# Nanobody swaps against an XRE family transcriptional regulator

The target was an XRE family transcriptional regulator from Nevskiaceae.

Target sequence: MPRSRKSRYADEYRVLLELLADARIASGITQVELSKKTGTSQGMLSKIERGVVRIDMADLLDYIDGIGADPIAFMTSYLKAIGWKPSGKKRKS

Starting nanobody, numbered sequentially along the chain: QVQLQESGGGLVQAGGSLRLSCAASGSVTSDNPMGWYRQAPGKQREFVAISAATLNGVAGSVKGRFTISRDNAKNTVYLQMNSLEPEDTAVYYCNVYHDSERYWGQGTQVTVSA

Computed backbone of the complex, before any changes:
């Protein structure tokens, strides 16, 4: 059964947040340490990770950089996690 | 559509080692993020390790003792667990992200005796 567009979009965003939190924990960086590196308050980082406040692209790049990860590699992992395909290509999966 | 088969759990004495394996089937590729969580009795499932293009890493509580690795040809992720402690006793769950869903294995029991 196909999911609605809104349901797919919500699922894709949830995956983003889960991968961000996993990546931060694996880097050994706490929310407090990340707040010092990014200038985003610890309380705001907590809200972002819990999905209470949405993260924009600039803040996302700062987050990924702040945990010492490569933004291009992170986005590659995210696109694979959600099965993203360019429009106009046939999908096999 | 995606199935995960964990193996390698068991009973081991403290100080010992185990290597967990998780083979993915279906349309999972080497680029899909995979990893491990664990759940001890009466506790919530907690992050252990992730293998992804951005980061191969483990949780701080197991850093230096556990290592994650991946065999892309077999679509298999491994968790090498050294210097095991009784506190590592848990069911270990493999997971993979595919098409915006997180798939979980059935889990493999790891029991570390004193």
């Amino acid at each position: 059964m196909p999911r609605s567009r809104k349901s797919r979009y919500a699922d894709e965003y949830r995956v983003l947040l889960e991968l961000l939190a996993d990546a931060r924990i694996a880097s050994g960086i706490t929310q407090v340490e990340l707040s010092k590196k990014t200038g985003t308050s610890q309380g705001m980082l907590s809200k972002i990770e819990r999905g209470v406040v949405r993260i924009d692209m600039a803040d996302l790049l700062d987050y990924i950089d702040g945990i010492g990860a490569d933004p291009i590699a992170f986005m590659t992992s995210y696109l694979k996690a959600i099965g993203w395909k360019p429009s106009g290509k046939k999908r096999k999966s | 559509q995606v199935q995960l088969q964990e193996s390698g759990g068991g009973l081991v004495q403290a100080g010992g080692s185990l290597r967990l394996s998780c083979a993915a089937s279906g349309s999972v590729t080497s680029d899909n993020p995979m990893g491990w969580y664990r759940q001890a009795p009466g506790k919530q499932r907690e992050f252990v390790a992730i293998s992804a293009a951005t980061l191969n890493g483990v949780a701080g509580s197991v850093k230096g003792r556990f290592t994650i690795s991946r065999d892309n040809a077999k679509n298999t992720v491994y968790l090498q667990m050294n210097s095991l402690e009784p506190e590592d006793t848990a069911v270990y769950y493999c997971n993979v992200y595919h098409d915006s869903e997180r798939y979980w294995g059935q889990g493999t029991q790891v029991t570390v005796s004193a």

All structures and binding effects described here were computed, and none was measured.

## CDR3 and CDR2 against the target's helices

The first mutant changed the binder's Tyr97 to Phe in CDR3. The tyrosine had rested on the target's Val15, Leu19 and Ala81 and hydrogen-bonded to Glu18. Introducing this swap increased predicted affinity, and the mutant became the parent sequence. Phe97 kept the nonpolar contacts and lay against Glu18 without the hydrogen bond, while the binder's Ser100 gained a bond to the target's Ile82 backbone. This largely hydrophobic patch probably suited a ring with no hydroxyl to bury.

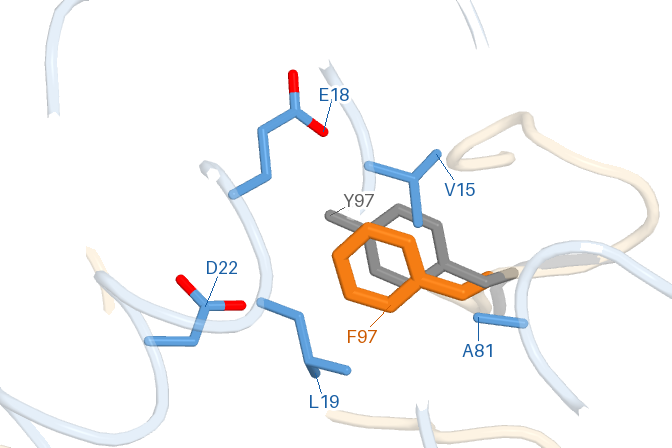
Tyr97 to Phe beside the target's Val15, Glu18, Leu19 and Ala81, with the old side chain gray, the new one orange and target residues blue. The close-ups each come from a single predicted structure, whose polar contacts are dashed; a bond that most other predictions lack is treated as absent in the text.

The next mutant combined Ala53 to His, Ser100 to Pro and Glu101 to Gln. Ala53 had grazed the target's Ser77, Ser100 had touched Asp11 and bonded to the backbones of Ala81 and Ile82, and Glu101 had paired with Arg14 near the like-charged Asp11. Together, the swaps made the binder bind far worse in the prediction. No reliable complex emerged. Proline's lack of a backbone NH may have mattered, but no swap could be singled out.

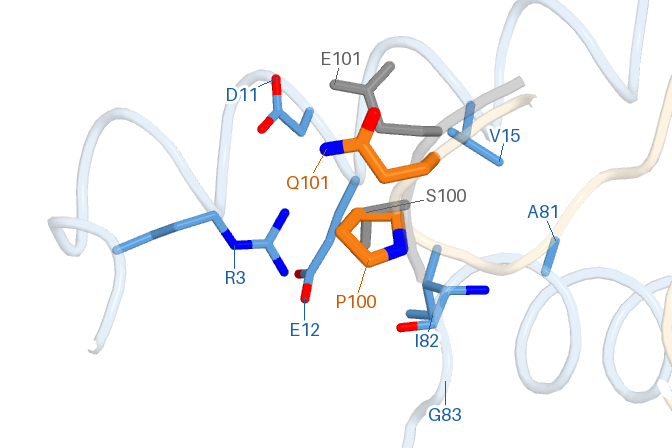
Ser100 to Pro and Glu101 to Gln, overlaid on the parent's pose near the target's Asp11, Ala81 and Ile82.

Thr54 to Met and Leu55 to Pro, both in CDR2, came with Glu101 to Arg. Thr54 had contacted the target's Ala73, Leu55 had met Ala23 and Phe74, and Glu101 had sat between Asp11 and Arg14. With these swaps, affinity was expected to increase, and all three were carried forward. Met54 spread across the target's Ala69, Ala73 and Phe74, Pro55 settled on Leu19 and Ala23, and the binder's backbone at 53 and 54 bonded to Ser77. Arg101 only brushed Val15. Better nonpolar coverage and relief of repulsion from Asp11 were both plausible, though neither was isolated.

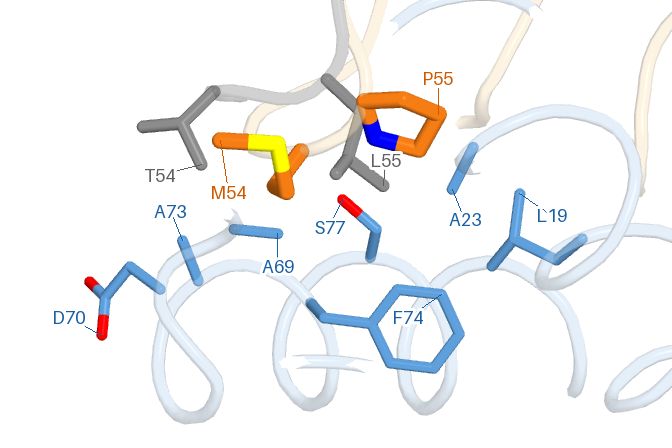
Thr54 to Met and Leu55 to Pro among the target's Leu19, Ala23, Ala69, Ala73, Phe74 and Ser77.

## CDR3 along the helix from Asp11 to Asp22

The binder's Arg102, which formed salt bridges with the target's Glu18 and Asp22, was swapped for Lys. Introducing lysine decreased computed affinity, so the parent sequence stood. Lys102 kept both bridges, although the binder's Pro55 lost touch with Leu19. Charge alone seemed insufficient: arginine's broad guanidinium group may have spanned the two carboxylates with better geometry.

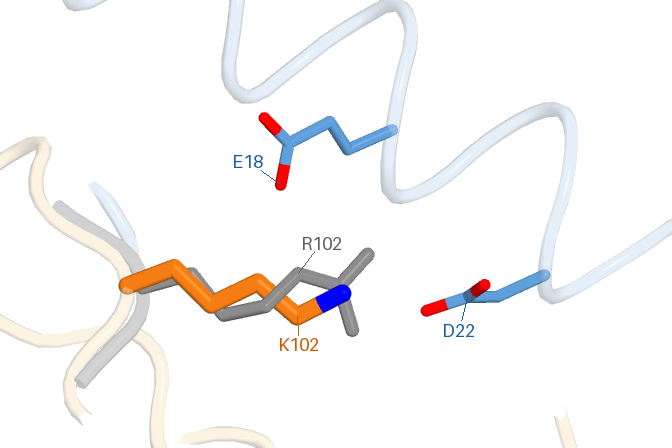
Arg102 to Lys opposite the target's Glu18 and Asp22.

Another mutant changed Phe97 to His, replacing the ring that lay on the target's Val15, Glu18, Leu19 and Ala81. This made the binder bind worse in the model. His97 retained the nonpolar neighbors and hydrogen-bonded to Glu18, and the binder's Ser100 backbone reached Arg14, but Pro55 again left Leu19. As with tyrosine, a bond to Glu18 apparently did not repay the cost of placing a polar group on this patch.

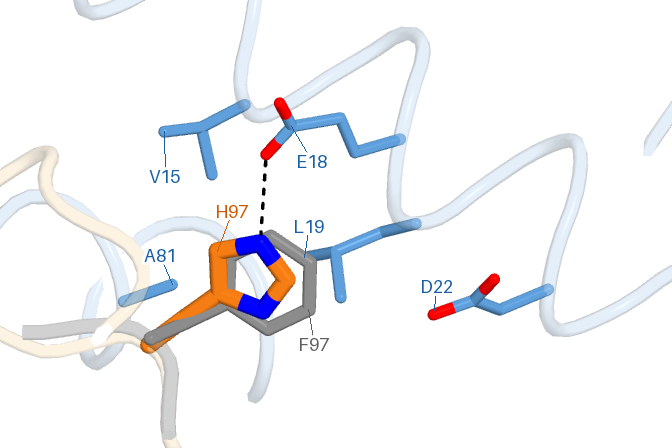
Phe97 to His near the target's Val15, Glu18, Leu19 and Ala81.

Ser100 to Ala removed a hydroxyl from a residue that touched the target's Asp11 and Ile82 and bonded to the backbones of Ala81 and Ile82. With alanine there, affinity was predicted to rise, and this mutant became the parent sequence. Ala100 gave up the bond to Ile82, kept the one to Ala81 and added contact with Glu12. Nearby, the binder's Asp99 gained a salt bridge with the target's Arg8 and a backbone hydrogen bond to Arg3, which Arg101 also touched. The smaller side chain may have let the loop settle closer.

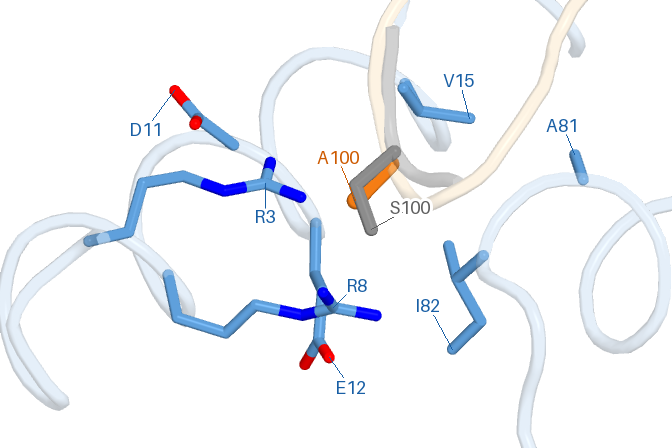
Ser100 to Ala among the target's Arg3, Arg8, Asp11, Glu12, Ala81 and Ile82.

Ala100 to Pro followed, altering a residue that nestled against the target's Asp11, Glu12 and Ile82 and shared a backbone hydrogen bond with Ala81. Introducing proline sharply decreased modelled affinity. Pro100 touched only Arg3 and Asp11, the bond to Ala81 vanished, and the binder's Asp99 and Arg101 lost their recently gained contacts. Proline cannot donate a backbone hydrogen bond, which likely explained the loss and may also have hurt the earlier mutant containing it.

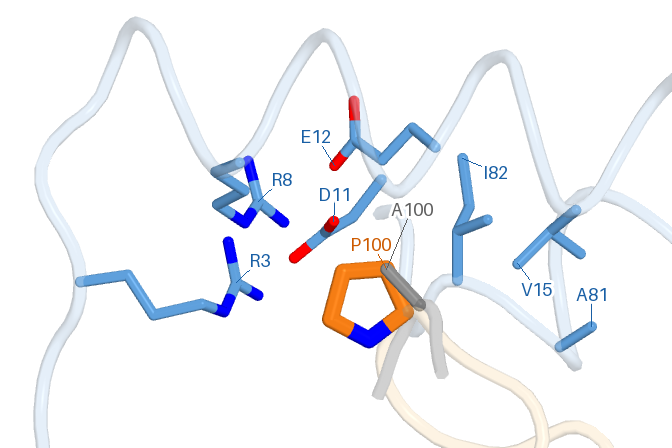
Ala100 to Pro beside the target's Arg3, Asp11, Glu12, Ala81 and Ile82.

## CDR1 near Ser77, Lys80 and Ala81

Asn32 to Ala removed a binder side chain that hydrogen-bonded to the backbone of the target's Lys80. The swap made the binder bind about the same in the prediction and was not kept. Ala32 scarcely reached Lys80, the binder's Asp31 lost its salt bridge to that lysine, and Pro33 picked up Leu19. The polar links to Lys80 seemed to contribute little, perhaps because water competed for them.

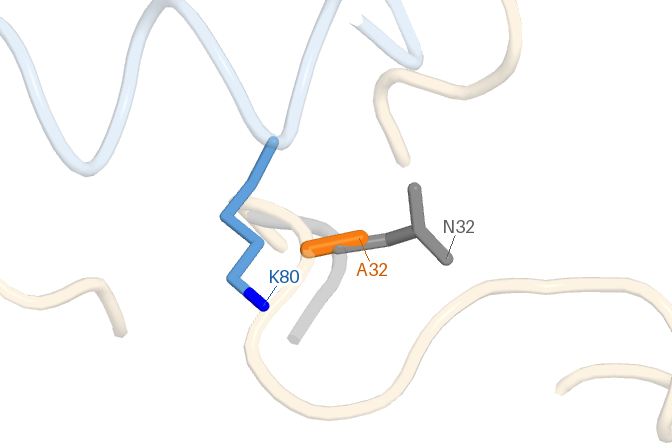
Asn32 to Ala next to the target's Lys80.

The binder's Pro33, seated against the target's Ser77, Lys80 and Ala81, was then changed to Arg. With this swap, affinity was expected to fall steeply. The mutant could not be placed on the target with confidence, so there were no new contacts to read. A long, charged side chain probably fitted poorly where the compact ring had been, and the loop may also have needed proline's stiffness.

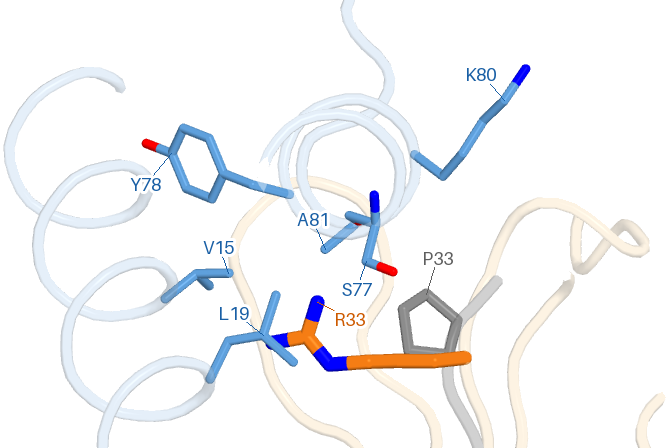
Pro33 to Arg, overlaid on the parent's pose near the target's Leu19, Ser77, Lys80 and Ala81.

One mutant combined Pro33 to Met, Ala59 to Asp and Phe97 to Val. Pro33 had leaned on the target's Ser77, Lys80 and Ala81, Ala59 had skimmed Ile25, and Phe97 had covered Val15, Glu18, Leu19 and Ala81. Introducing the set greatly decreased predicted affinity. Met33 touched only Leu19, Asp59 lay on Ile25, and Val97 kept just Val15 and Ala81. The binder also lost Asn32's bond to Lys80, Tyr37's packing on Asp22 and Asp99's bridge to Arg8. Losing proline was a plausible cause, but the other swaps could have contributed.

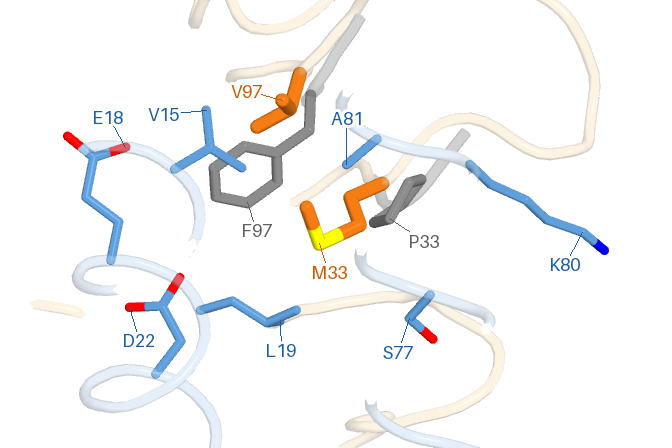
Phe97 to Val and Pro33 to Met among the target's Val15, Leu19, Ser77, Lys80 and Ala81.

## The acidic pair and its surroundings

Arg102 to His replaced the binder's salt-bridge partner for the target's Glu18 and Asp22. This made the binder bind far worse in the model. His102 touched and hydrogen-bonded to Glu18 but missed Asp22. Elsewhere, the binder's Tyr37 stopped packing on Asp22, Pro55 left Leu19, and Arg101 lost a salt bridge with Asp11. Short and mostly neutral, histidine probably lacked both the reach and the charge that lysine had largely preserved.

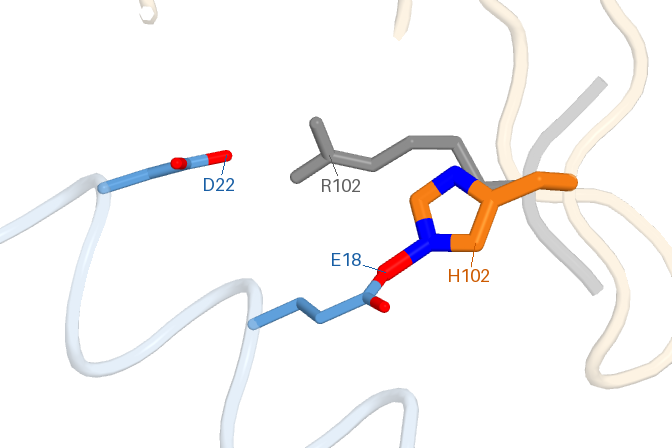
Arg102 to His facing the target's Glu18 and Asp22.

In CDR1, Asn32 to His exchanged the residue bonded to the target's Lys80 backbone for a ring. With histidine there, affinity was predicted to stay roughly level, and the parent sequence was retained. His32 rested against Lys80 without the hydrogen bond. Like alanine, it suggested a tolerant position.

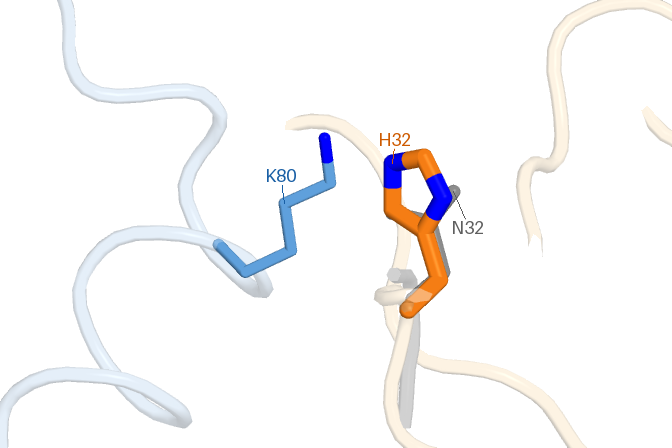
Asn32 to His alongside the target's Lys80.

Ile50 to Asn altered a CDR2 residue that only lightly met the target's Leu19 and Asp22. Introducing it left computed affinity essentially unchanged, and it was set aside. Asn50 grazed Ala26, and the binder's Pro55 gained contact with Ala69. Asn32 lost its bond to the target's Lys80, while Pro33 and Ala53 lost their links to Ser77. The contacts did not explain why these losses cost so little.

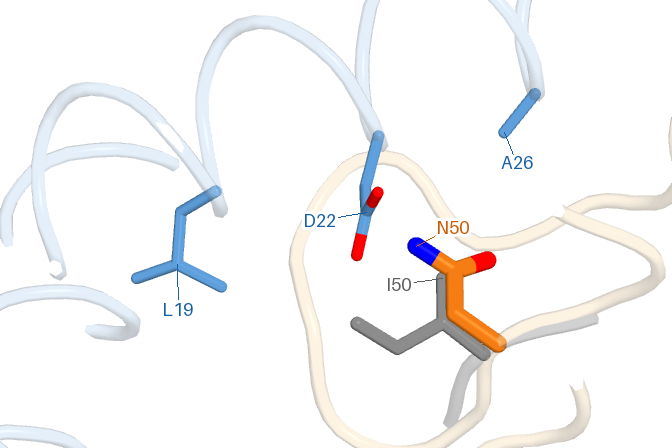
Ile50 to Asn near the target's Leu19, Asp22 and Ala26.

## The nonpolar surface around Val15, Leu19 and Ala81

Pro33 to Tyr, Pro55 to Lys and Ala100 to Ile came together. Pro33 had met the target's Ser77, Lys80 and Ala81, Pro55 had covered Leu19, Asp22 and Ala23, and Ala100 had touched Asp11, Glu12 and Ile82. The combination made the binder bind much worse in the prediction. Tyr33 reached only Leu19 and Lys55 only Ser27, while the binder's Asp31 and Asn32 lost their polar links to Lys80. Ile100 kept alanine's contacts, including the backbone bond to Ala81, and added Val15 and Arg14. Suspicion therefore fell more on the proline replacements, though neither was tested alone.

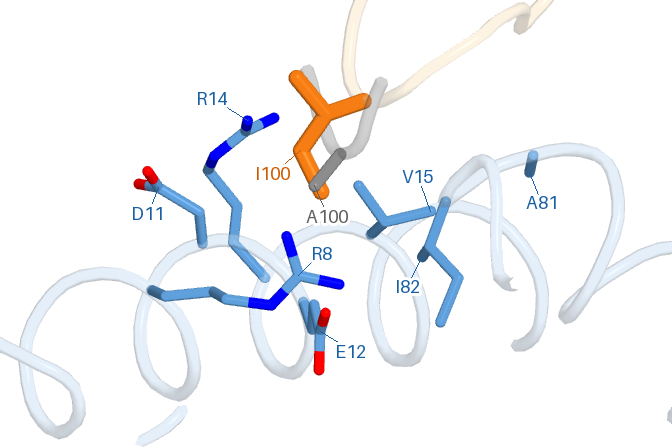
Ala100 to Ile among the target's Asp11, Glu12, Arg14, Val15, Ala81 and Ile82.

Phe97 to Leu put an aliphatic side chain in place of the ring on the target's Val15, Glu18, Leu19 and Ala81. With leucine, affinity was expected to stay about the same, and phenylalanine was kept. Leu97 touched only Val15 and Ala81, and the binder's Tyr37 no longer packed on Asp22. Nonpolar character seemed to matter more here than aromaticity or the extent of contact.

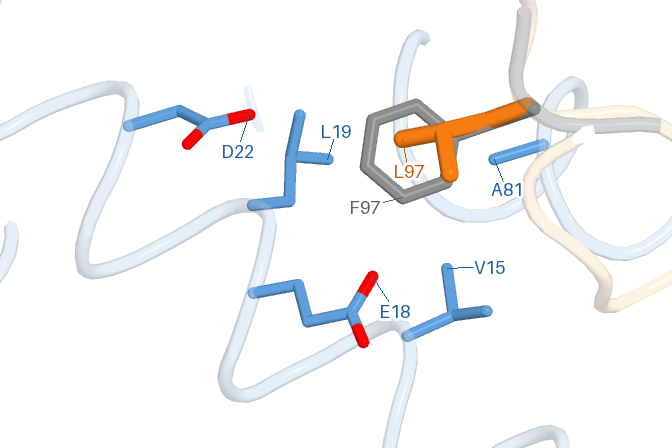
Phe97 to Leu beside the target's Val15, Glu18, Leu19 and Ala81.

Phe97 to Tyr was combined with His98 to Tyr and Arg102 to Lys. Phe97 had lain on the target's Val15, Glu18, Leu19 and Ala81, His98 had brushed Ala81, and Arg102 had bridged Glu18 and Asp22. Introducing these swaps decreased predicted affinity. Tyr97 kept the ring's contacts and bonded to Asp22, Tyr98 remained peripheral, and Lys102 paired with Glu18 alone. The binder's Tyr37 and Pro55 lost their packing on Asp22 and Leu19, respectively. The result agreed with the earlier single swaps at 97 and 102 but left the effect of Tyr98 unresolved.

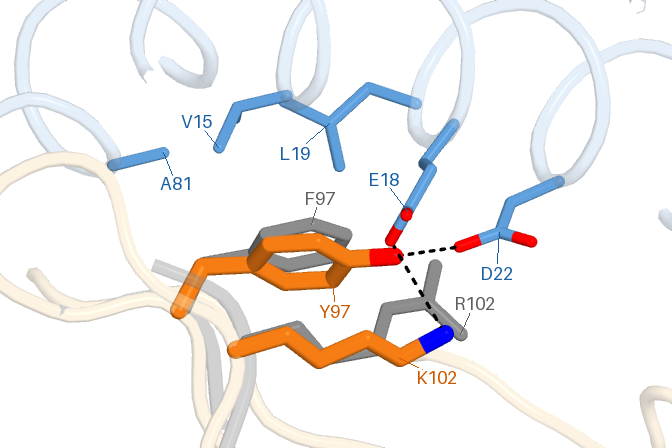
Phe97 to Tyr and Arg102 to Lys near the target's Val15, Glu18, Leu19, Asp22 and Ala81.

## What the target favored

The best design carried Thr54 to Met, Leu55 to Pro, Tyr97 to Phe, Ser100 to Ala and Glu101 to Arg. It was predicted to bind far better than the starting nanobody, with a confidently modelled interface.

Final sequence: QVQLQESGGGLVQAGGSLRLSCAASGSVTSDNPMGWYRQAPGKQREFVAISAAMPNGVAGSVKGRFTISRDNAKNTVYLQMNSLEPEDTAVYYCNVFHDARRYWGQGTQVTVSA

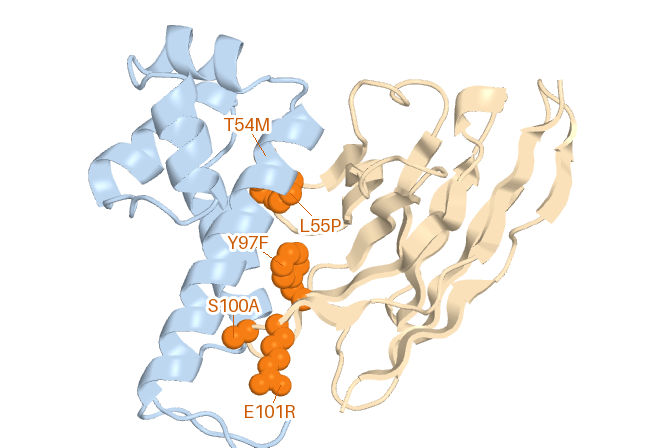
The whole final complex, with the target pale blue, the binder pale orange and side chains that differ from the start as orange spheres.

In CDR3, the predictions favored a nonpolar residue at 97, Phe or Leu, over the target's Val15 and Ala81, and arginine at 102 for Glu18 and Asp22. Position 100 did best as alanine, with its backbone free to bond to Ala81. Beside it, the binder's Asp99 paired with the target's Arg3 and Arg8, and Arg101 paired with Asp11 despite lying near the like-charged Arg3.

Outside CDR3, the models favored compact Pro33 against the target's Ser77, Lys80 and Ala81. Met54 and Pro55 covered the nonpolar surface around Leu19, Ala23, Ala73 and Phe74, although their benefit was seen only together with Arg101. The framework's Tyr37 and Phe47 met the target's Asp22, with Phe47 extending to Ile25 and Ala26, but neither was varied. Binder positions 32 and 50 tolerated the swaps tried.

The predictions argued against polar rings at 97, proline at 100, lysine or especially histidine at 102, and bulky replacements for Pro33.